The starting design is an antibody Fv whose heavy chain (HC) and light chain (LC) sit against a largely helical face of the target, a PIN domain nuclease from an Acidobacteriota bacterium.

Target sequence: MRFLVDTSVLLWSTAEEHKLNPRAKELLSSQSSELFLSAASAWEIAIKYALGILKLHASPELYIPEVLSAMDIHALGISLVHAIDAGKLPQHHRDPFDRMLVAQANTEQMVLLTADRIFEKYRVEQVFCGK

Starting design: VH: EVQLVQSGPELKKPGASVKVSCKASGYSITLKGMNWVRQAPGQGLEWMGWIRKSGSGPTYADDFKGRFVFSLDTSVSTAYLQISSLKAEDTAVYYCERALFGDNWGQGTLVTVSS VL: DIQVTQSPSSLSASVGDRVTITCITSTDIKVAVNWYQQKPGKVPKLLISGTSNLRPGVPSRFSGSGSGTDFTLTISSLQPEDVATYYCLQYSLYPRTFGQGTKVEIK

Computed backbone of the complex, before any changes:
Amino acid sequence: MRFLVDTSVLLWSTAEEHKLNPRAKELLSSQSSELFLSAASAWEIAIKYALGILKLHASPELYIPEVLSAMDIHALGISLVHAIDAGKLPQHHRDPFDRMLVAQANTEQMVLLTADRIFEKYRVEQVFCGK
Amino acid sequence: EVQLVQSGPELKKPGASVKVSCKASGYSITLKGMNWVRQAPGQGLEWMGWIRKSGSGPTYADDFKGRFVFSLDTSVSTAYLQISSLKAEDTAVYYCERALFGDNWGQGTLVTVSS
Amino acid sequence: DIQVTQSPSSLSASVGDRVTITCITSTDIKVAVNWYQQKPGKVPKLLISGTSNLRPGVPSRFSGSGSGTDFTLTISSLQPEDVATYYCLQYSLYPRTFGQGTKVEIK
Repeated sequence: MRFLVDTSVLLWSTAEEHKLNPRAKELLSSQSSELFLSAASAWEIAIKYALGILKLHASPELYIPEVLSAMDIHALGISLVHAIDAGKLPQHHRDPFDRMLVAQANTEQMVLLTADRIFEKYRVEQVFCGK
Repeated sequence: EVQLVQSGPELKKPGASVKVSCKASGYSITLKGMNWVRQAPGQGLEWMGWIRKSGSGPTYADDFKGRFVFSLDTSVSTAYLQISSLKAEDTAVYYCERALFGDNWGQGTLVTVSS
Repeated sequence: DIQVTQSPSSLSASVGDRVTITCITSTDIKVAVNWYQQKPGKVPKLLISGTSNLRPGVPSRFSGSGSGTDFTLTISSLQPEDVATYYCLQYSLYPRTFGQGTKVEIK
């Protein structure tokens, strides 16, 4: 099954595994799971790191490729279709990265792994990964 | 917190086999993989390789291709290093290390190979 | 495989001295270097990740710099508790490779 990992789930899986529920840990570790990280999440990480909001083991240009390699996560680029579809989504809150993930998950037929219940307001297949 | 607890010291004869265990707590062992590092007495650190959940299997440094086998048992959150056909030069401390960024190390397992 | 040459292999300095340890890699690895401290009889401890990111709890007298093929660990004012062997590790490509180590002693 193909999963799109949101930013928080990625960060928790690397540094704060105790925040993940048992279902999330099972899906992230299963050999039958095909995991993806959006370029939108990479961009969000880079922004928050530059602002000093996010603490990482290394700068994003080292952190992100290392995590993708270590956890067998595929990079997912942003297409024009993704961008247009994200722009059509309702603004249930003002986070454009979340709307991009919804658009990509729907277009690419992926299940969103998320720690944020705001995604329940969108029509997207998802698994809640928090507690 | 993350903890890596290794099995106790081993005394073996040349030609025997040994299996070192590394039990992880505080995370799923398959999420980030596991590194193995060797340190012979009085010598430096040698990266032996690592294992992760992917179907690509373990990666071994050149000097450790062959007699050294990494495995995972996710049901007990344990990584294993098996060394077959032990030689005297395999005498060393063997460390497991959390694969991502190297923040957590096991306490080390001394394997002594002597006739 | 990426070759990592660490220098010097050993050094002896006085308390308060500035100490510099270098790692040179056989190819450009951007900034993918970690520095480890191993005190006698202890497990290695990560001091610096990604060339220059000081790990929590590591004294500010430790710093790292470099990019490409040339990397430096600096101890600005050597203290008695800094007696250890220091290793660099490249993690740009597999297999990862340690430098040979630098043994630091007090005169």

Numbering runs sequentially along each chain, and residues without an HC or LC label belong to the target. HC CDR-H1 lies against Thr14, Glu17 and Ser29, CDR-H2 reaches Ser69, Ala70 and Asp72, and CDR-H3 rests on Tyr63, Glu66 and Val67. The LC meets His57, Leu62 and Glu66. All structures and binding outcomes here are computed predictions, not measurements.

HC Leu31 in CDR-H1 packs against Glu17, Leu28 and Ser29. What does HC L31E do? Computed binding stays about level. The glutamate keeps the Ser29 contact but sits near the like charge of Glu17, which HC Tyr27 and HC Ser28 no longer touch. Gains elsewhere, including a hydrogen bond from HC Thr30 to the Ser29 backbone, may offset this. The change is not kept.

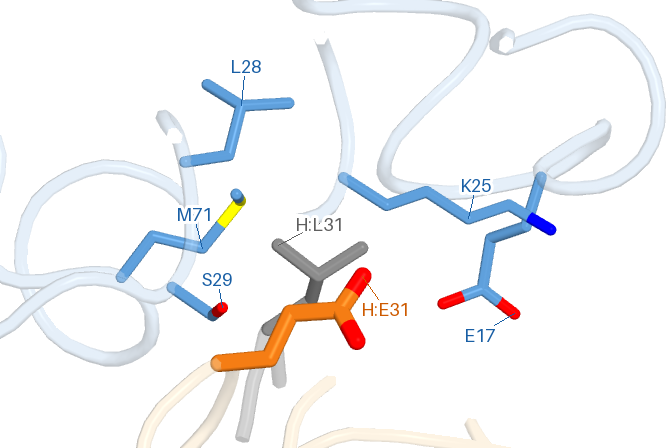
HC L31E is shown near Glu17, Leu28 and Ser29, with the old side chain gray, the new one orange and target residues blue. Only one of the repeated predictions is pictured each time, with dashes for its possible hydrogen bonds; the text counts only contacts that most of the models share.

How does LC G50H fare, at a CDR-L2 glycine that only grazes Ala58? Predicted affinity falls sharply, and the complex cannot be modelled with confidence. A bulky imidazole may not fit here, though there are no reliable contacts to confirm it.

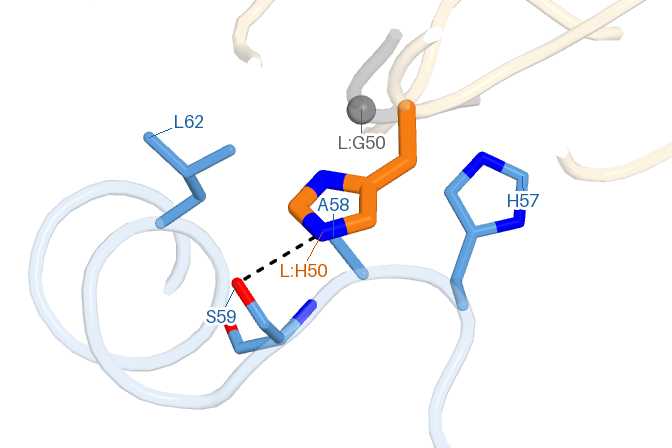
LC G50H is shown with His57, Ala58 and Leu62.

In CDR-H3, HC Leu100 lies against Thr14, Glu66 and Val67. What follows from HC L100H? The variant scores far below the parent sequence and has no dependable binding position. A polar ring probably sits poorly against the greasy side chain of Val67 and the methyl of Thr14.

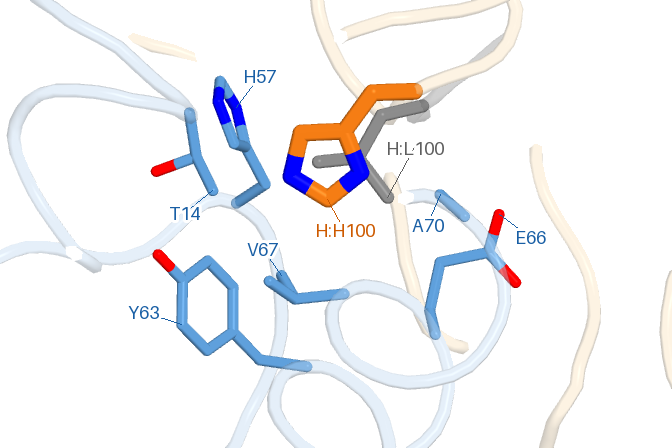
HC L100H is shown among Thr14, Glu66 and Val67.

HC Phe101 contacts His57, Tyr63 and Glu66, LC Val31 touches Leu62, and the framework residue LC Ser49 hydrogen-bonds to the His57 backbone. What happens with HC F101I + LC V31I + LC S49F? Computed binding goes down steeply, leaving the placement uncertain. Losing an aromatic ring or replacing a small hydroxyl with a large side chain could each be costly, but the changes cannot be separated.

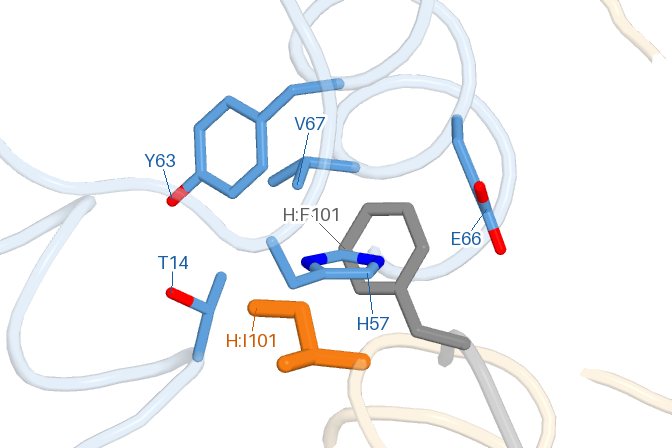
HC F101I is shown beside His57, Tyr63 and Glu66.

LC Arg96 in CDR-L3 forms a salt bridge with Glu66. How does LC R96N compare? Predicted affinity falls a long way, and no trustworthy arrangement emerges. Asparagine is short and neutral, so the likely cost is the charge pairing with Glu66.

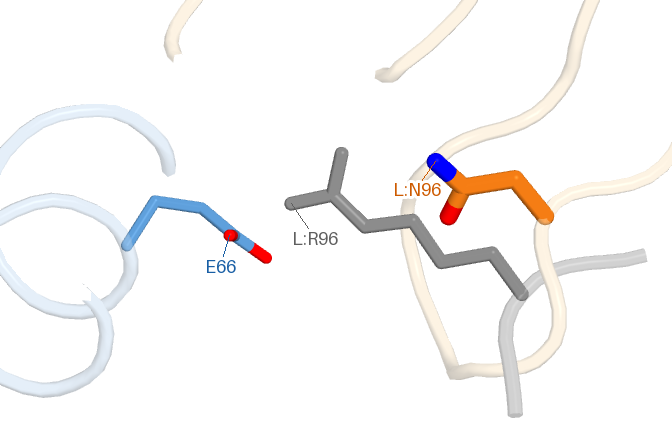
LC R96N is shown with Glu66.

What is the effect of HC K53R, at a CDR-H2 lysine that rests on Ser29? Computed binding goes up greatly. The arginine packs against Ser29, Ser30, Gln31 and Leu35 and hydrogen-bonds to the backbones of Ser30, Ser33, Met71 and Asp72. Its broad guanidinium group can reach several carbonyls at once, which probably explains its advantage over lysine. Nearby, HC Gly33 gains a backbone hydrogen bond with Ala70. This variant becomes the parent sequence.

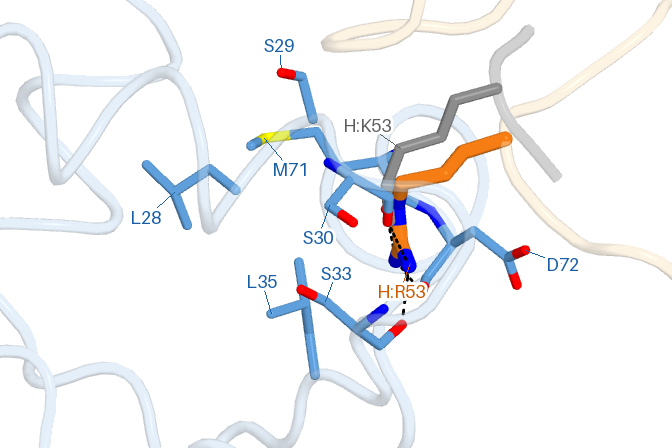
HC K53R is shown among Ser29, Ser30, Ser33, Leu35, Met71 and Asp72.

HC Ser54 hydrogen-bonds to Asp72, HC Leu100 now also touches Ala70, and HC Phe101 spans His57, Ala58, Tyr63 and Glu66. Where does HC S54G + L100M + F101T land? It scores far below the parent sequence. Glycine gives up the Asp72 bonds, and methionine keeps most of leucine's contacts but not Glu66. Threonine hydrogen-bonds to Glu66 while losing Ala58 and Tyr63. The missing hydroxyl and the missing ring are both plausible causes.

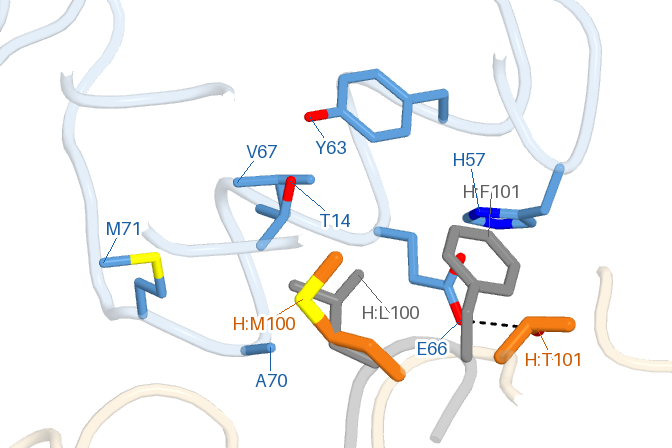
HC L100M and F101T are shown with Thr14, His57, Tyr63, Glu66 and Val67.

Consider HC L100F + LC G50P + LC N53G, where the leucine covers Thr14, Glu66, Val67 and Ala70, the glycine brushes Ala58 and Leu62, and the asparagine leans on His57. What results? Predicted affinity hardly moves, so the parent sequence stays. Phenylalanine adds Tyr63 and proline packs against Ala58 and Leu62, while LC Gly53 loses contact and LC Ser49 loses its His57 bond. Gains and losses may cancel. The room for a ring at HC 100 suggests that histidine's trouble there is polarity more than size.

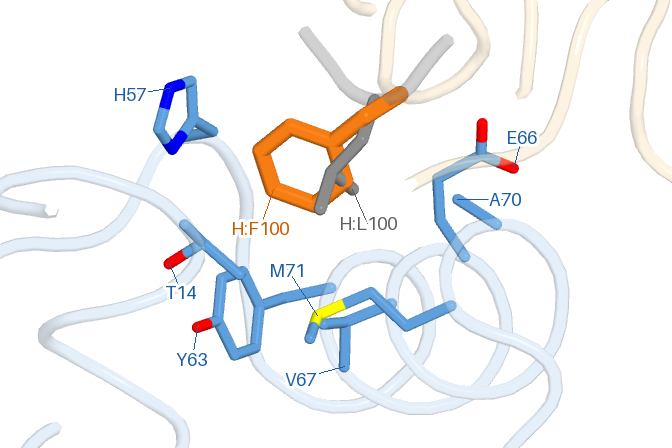
HC L100F is shown with Thr14, Tyr63, Glu66, Val67 and Ala70.

In the parent sequence, HC Arg53 bonds to the backbone around Ser30 and Asp72, HC Arg98 pairs with Glu17, and LC Val31 touches Leu62. What about HC R53S + HC R98E + LC V31F? Computed binding goes down heavily. HC Ser53 makes only a backbone hydrogen bond to Gln31, HC Glu98 has no lasting contact, and LC Phe31 just skims Glu61 and Leu62. The loss of the HC Arg53 network is a likely contributor, although the other changes may share the cost.

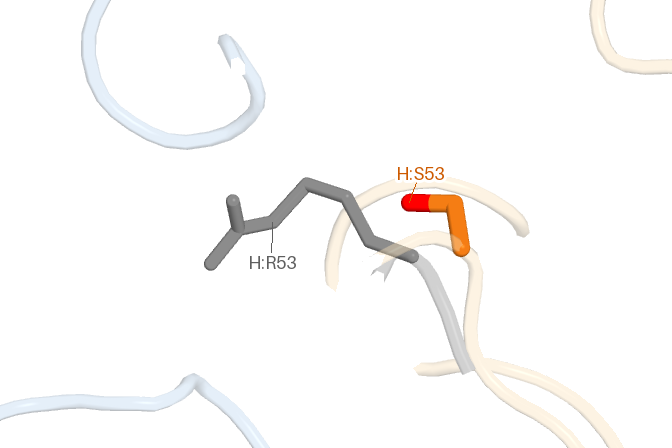
HC R53S is shown with the old binder laid onto the new pose, and no target residue is near enough to be drawn.

HC Ser28 hydrogen-bonds to Ser29, LC Asn53 packs against His57, and LC Tyr91 lies on Glu66. How does HC S28T + LC N53T + LC Y91L do? Predicted affinity rises, and these changes are carried forward. HC Thr28 hydrogen-bonds to Glu17 through backbone and side chain, while LC Thr53 adds a bond to the His57 backbone. LC Leu91 scarcely reaches Glu66, and the HC Arg98 salt bridge disappears. The new hydrogen bonds may outweigh those losses, but no single change can take the credit.

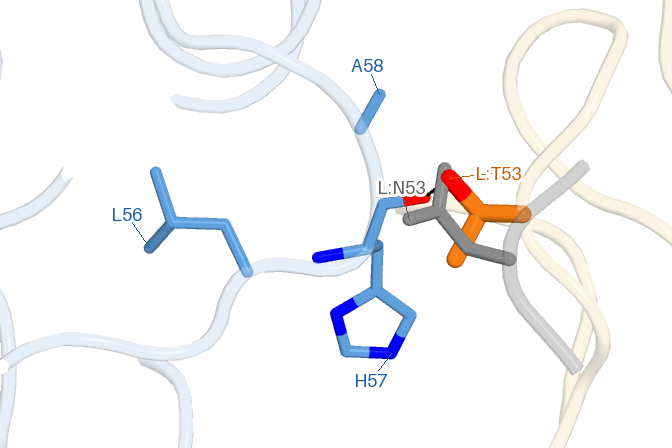
LC N53T is shown beside Leu56, His57 and Ala58.

HC Leu31 now nestles among Ser13, Glu17, Leu28 and Met71, HC Gly33 shares a backbone bond with Ala70, and HC Ser54 holds Asp72. What comes of HC L31F + G33E + S54N? The variant scores far below the parent sequence. The binder shifts, HC Phe31 loses steady contact, and HC Glu33 touches Ala70 without the backbone bond. HC Asn54 bonds to Gln31 and Asp72. The larger side chains in CDR-H1 may be pushing that loop out of place.

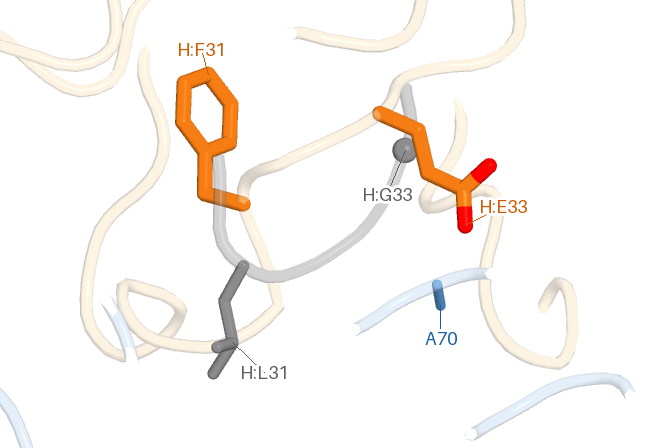
HC L31F and G33E are shown with Ala70, with the old binder laid onto the new pose.

What does HC T30G + G33A + D103E do, given that the threonine packs on Ser29 and bonds to its backbone, the glycine bonds to Ala70, and the aspartate bonds to His57? Computed binding is essentially unchanged, and the changes are set aside. HC Gly30 nearly lets go of Ser29, HC Ala33 adds packing on Ala70 while keeping the backbone bond, and HC Glu103 still bonds to His57. A small gain may be balancing a small loss.

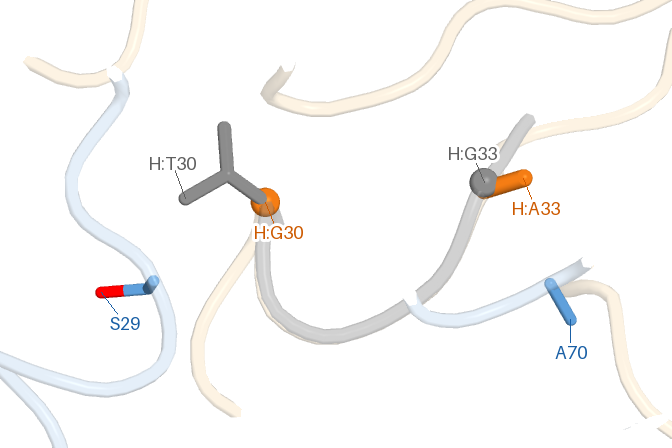
HC G33A and T30G are shown with Ala70 and Ser29.

HC L31I + G33A + D103E alters the leucine touching Ser13, Glu17, Leu28 and Met71, along with those same partners of Ala70 and His57. How does it compare? It scores about level with the parent sequence, which is retained. Isoleucine trades Ser13 and Met71 for Ser29, alanine again packs against Ala70, and glutamate both bonds to and rests on His57. These conservative swaps seem to redistribute contacts without a net benefit.

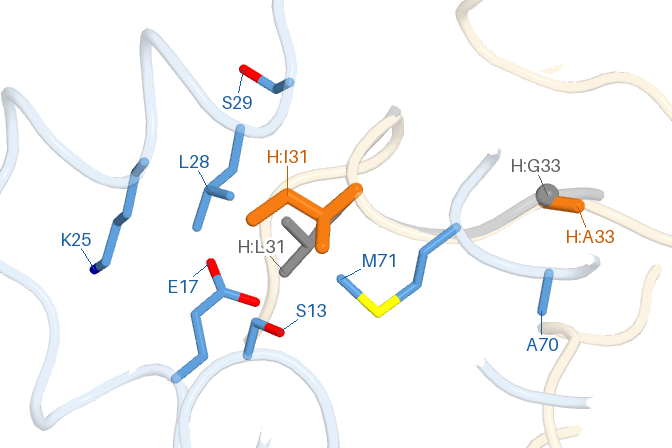
HC L31I and G33A are shown with Glu17, Leu28, Ser29 and Ala70.

HC Arg53 packs against Ser29, Leu35 and Asp72 and bonds to the backbones of Ser30, Ser33, Met71 and Asp72. What happens with HC R53Q? Predicted affinity falls markedly. Glutamine engages only Gln31, and the neighboring bonds from HC Thr30 to Ser29 and HC Gly33 to Ala70 vanish. Together with the lysine result, this suggests that the site needs arginine's reach and spread of hydrogen-bond donors, beyond polarity or charge alone.

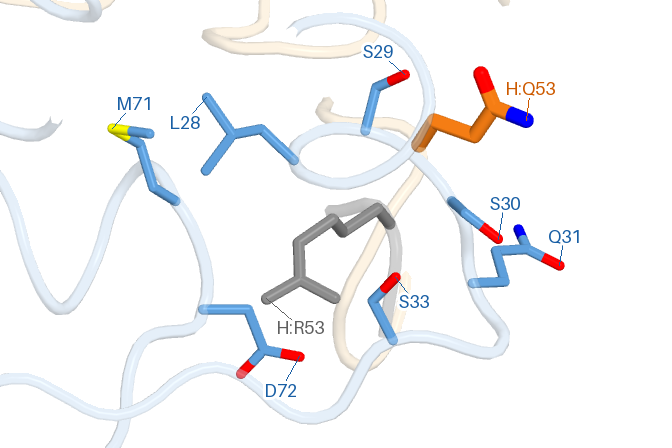
HC R53Q is shown with Ser29, Ser30, Gln31, Ser33 and Asp72.

In CDR-H1, HC Thr30 bonds to the Ser29 backbone, HC Leu31 contacts Ser13, Glu17, Leu28 and Met71, and HC Gly33 pairs with the Ala70 backbone. Where does HC T30A + L31I + G33A come out? Computed binding goes up, making this the parent sequence. HC Ala30 touches Ser29 without the hydrogen bond, HC Ile31 settles on Leu28 and Ser29, and HC Ala33 adds packing on Ala70. Compact nonpolar side chains may seat the loop more snugly. However, HC L31I + G33A gives no gain alongside HC D103E, and the contacts do not explain the difference.

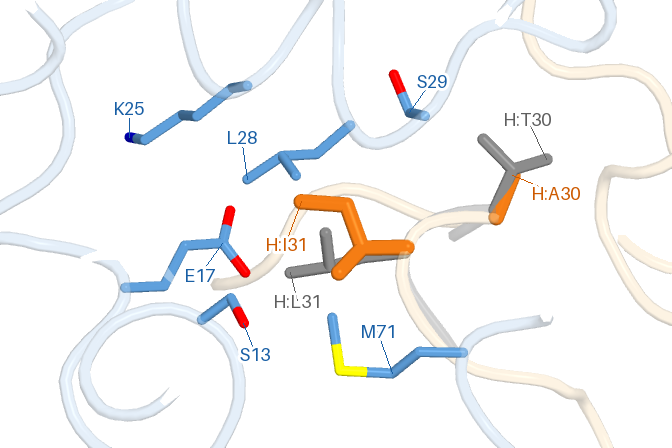
HC L31I and T30A are shown with Glu17, Leu28 and Ser29.

HC Ala33 contacts Ala70, HC Ser54 bonds to Asp72, and LC Thr53 bonds to the His57 backbone. What is the result of HC A33S + HC S54T + LC T53A? Predicted affinity falls, so the changes are dropped. HC Ser33 and HC Thr54 preserve their predecessors' contacts, but LC Ala53 only grazes His57, and HC Arg53 loses a bond to the Leu28 backbone. Those missing hydrogen bonds may account for the decline.

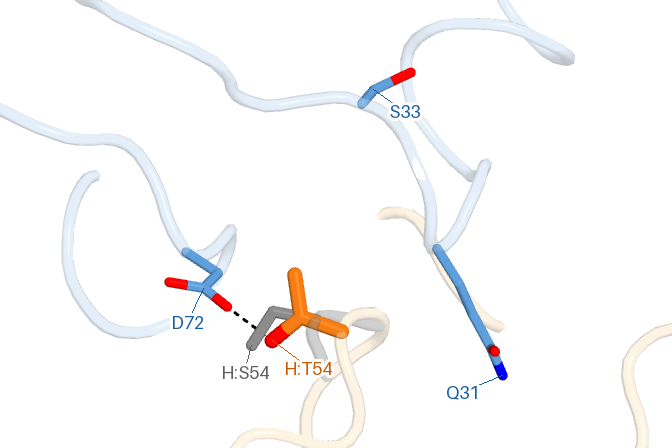
HC S54T is shown with Gln31, Ser33 and Asp72.

The best design overall carries HC S28T + T30A + L31I + G33A + K53R and LC N53T + Y91L. Its interface is modelled with confidence, and its predicted affinity is far above that of the starting design.

Final design: VH: EVQLVQSGPELKKPGASVKVSCKASGYTIAIKAMNWVRQAPGQGLEWMGWIRRSGSGPTYADDFKGRFVFSLDTSVSTAYLQISSLKAEDTAVYYCERALFGDNWGQGTLVTVSS VL: DIQVTQSPSSLSASVGDRVTITCITSTDIKVAVNWYQQKPGKVPKLLISGTSTLRPGVPSRFSGSGSGTDFTLTISSLQPEDVATYYCLQLSLYPRTFGQGTKVEIK

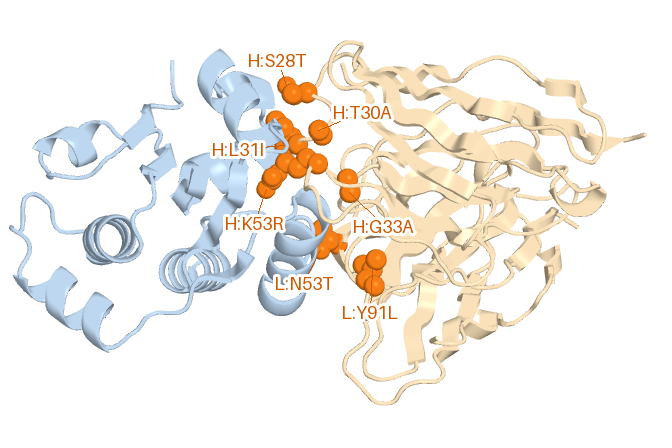
The final complex is shown with the target pale blue, the binder pale orange and the side chains that differ from the start as orange spheres.

For this target, the predictions most clearly favor arginine at HC 53, bonding to the backbone around Ser30, Ser33 and Asp72. Single changes also support arginine at LC 96 opposite Glu66 and a hydrophobic side chain such as leucine at HC 100 over Thr14 and Val67. Evidence from combined changes favors phenylalanine at HC 101 against His57 and Tyr63, hydrogen-bonding threonines at HC 28 and LC 53 for Glu17 and His57, and compact nonpolar residues at HC 30, 31 and 33. The best design also keeps HC Arg52 and HC Ser54 on Asp72, and LC Ser49 and LC Arg55 on His57, although none is tested alone.

The predictions disfavor shorter side chains at HC 53, asparagine at LC 96, and histidine at HC 100 or LC 50. Less certainly, they argue against removing the ring at HC 101 or crowding HC 31 and 33 with larger residues.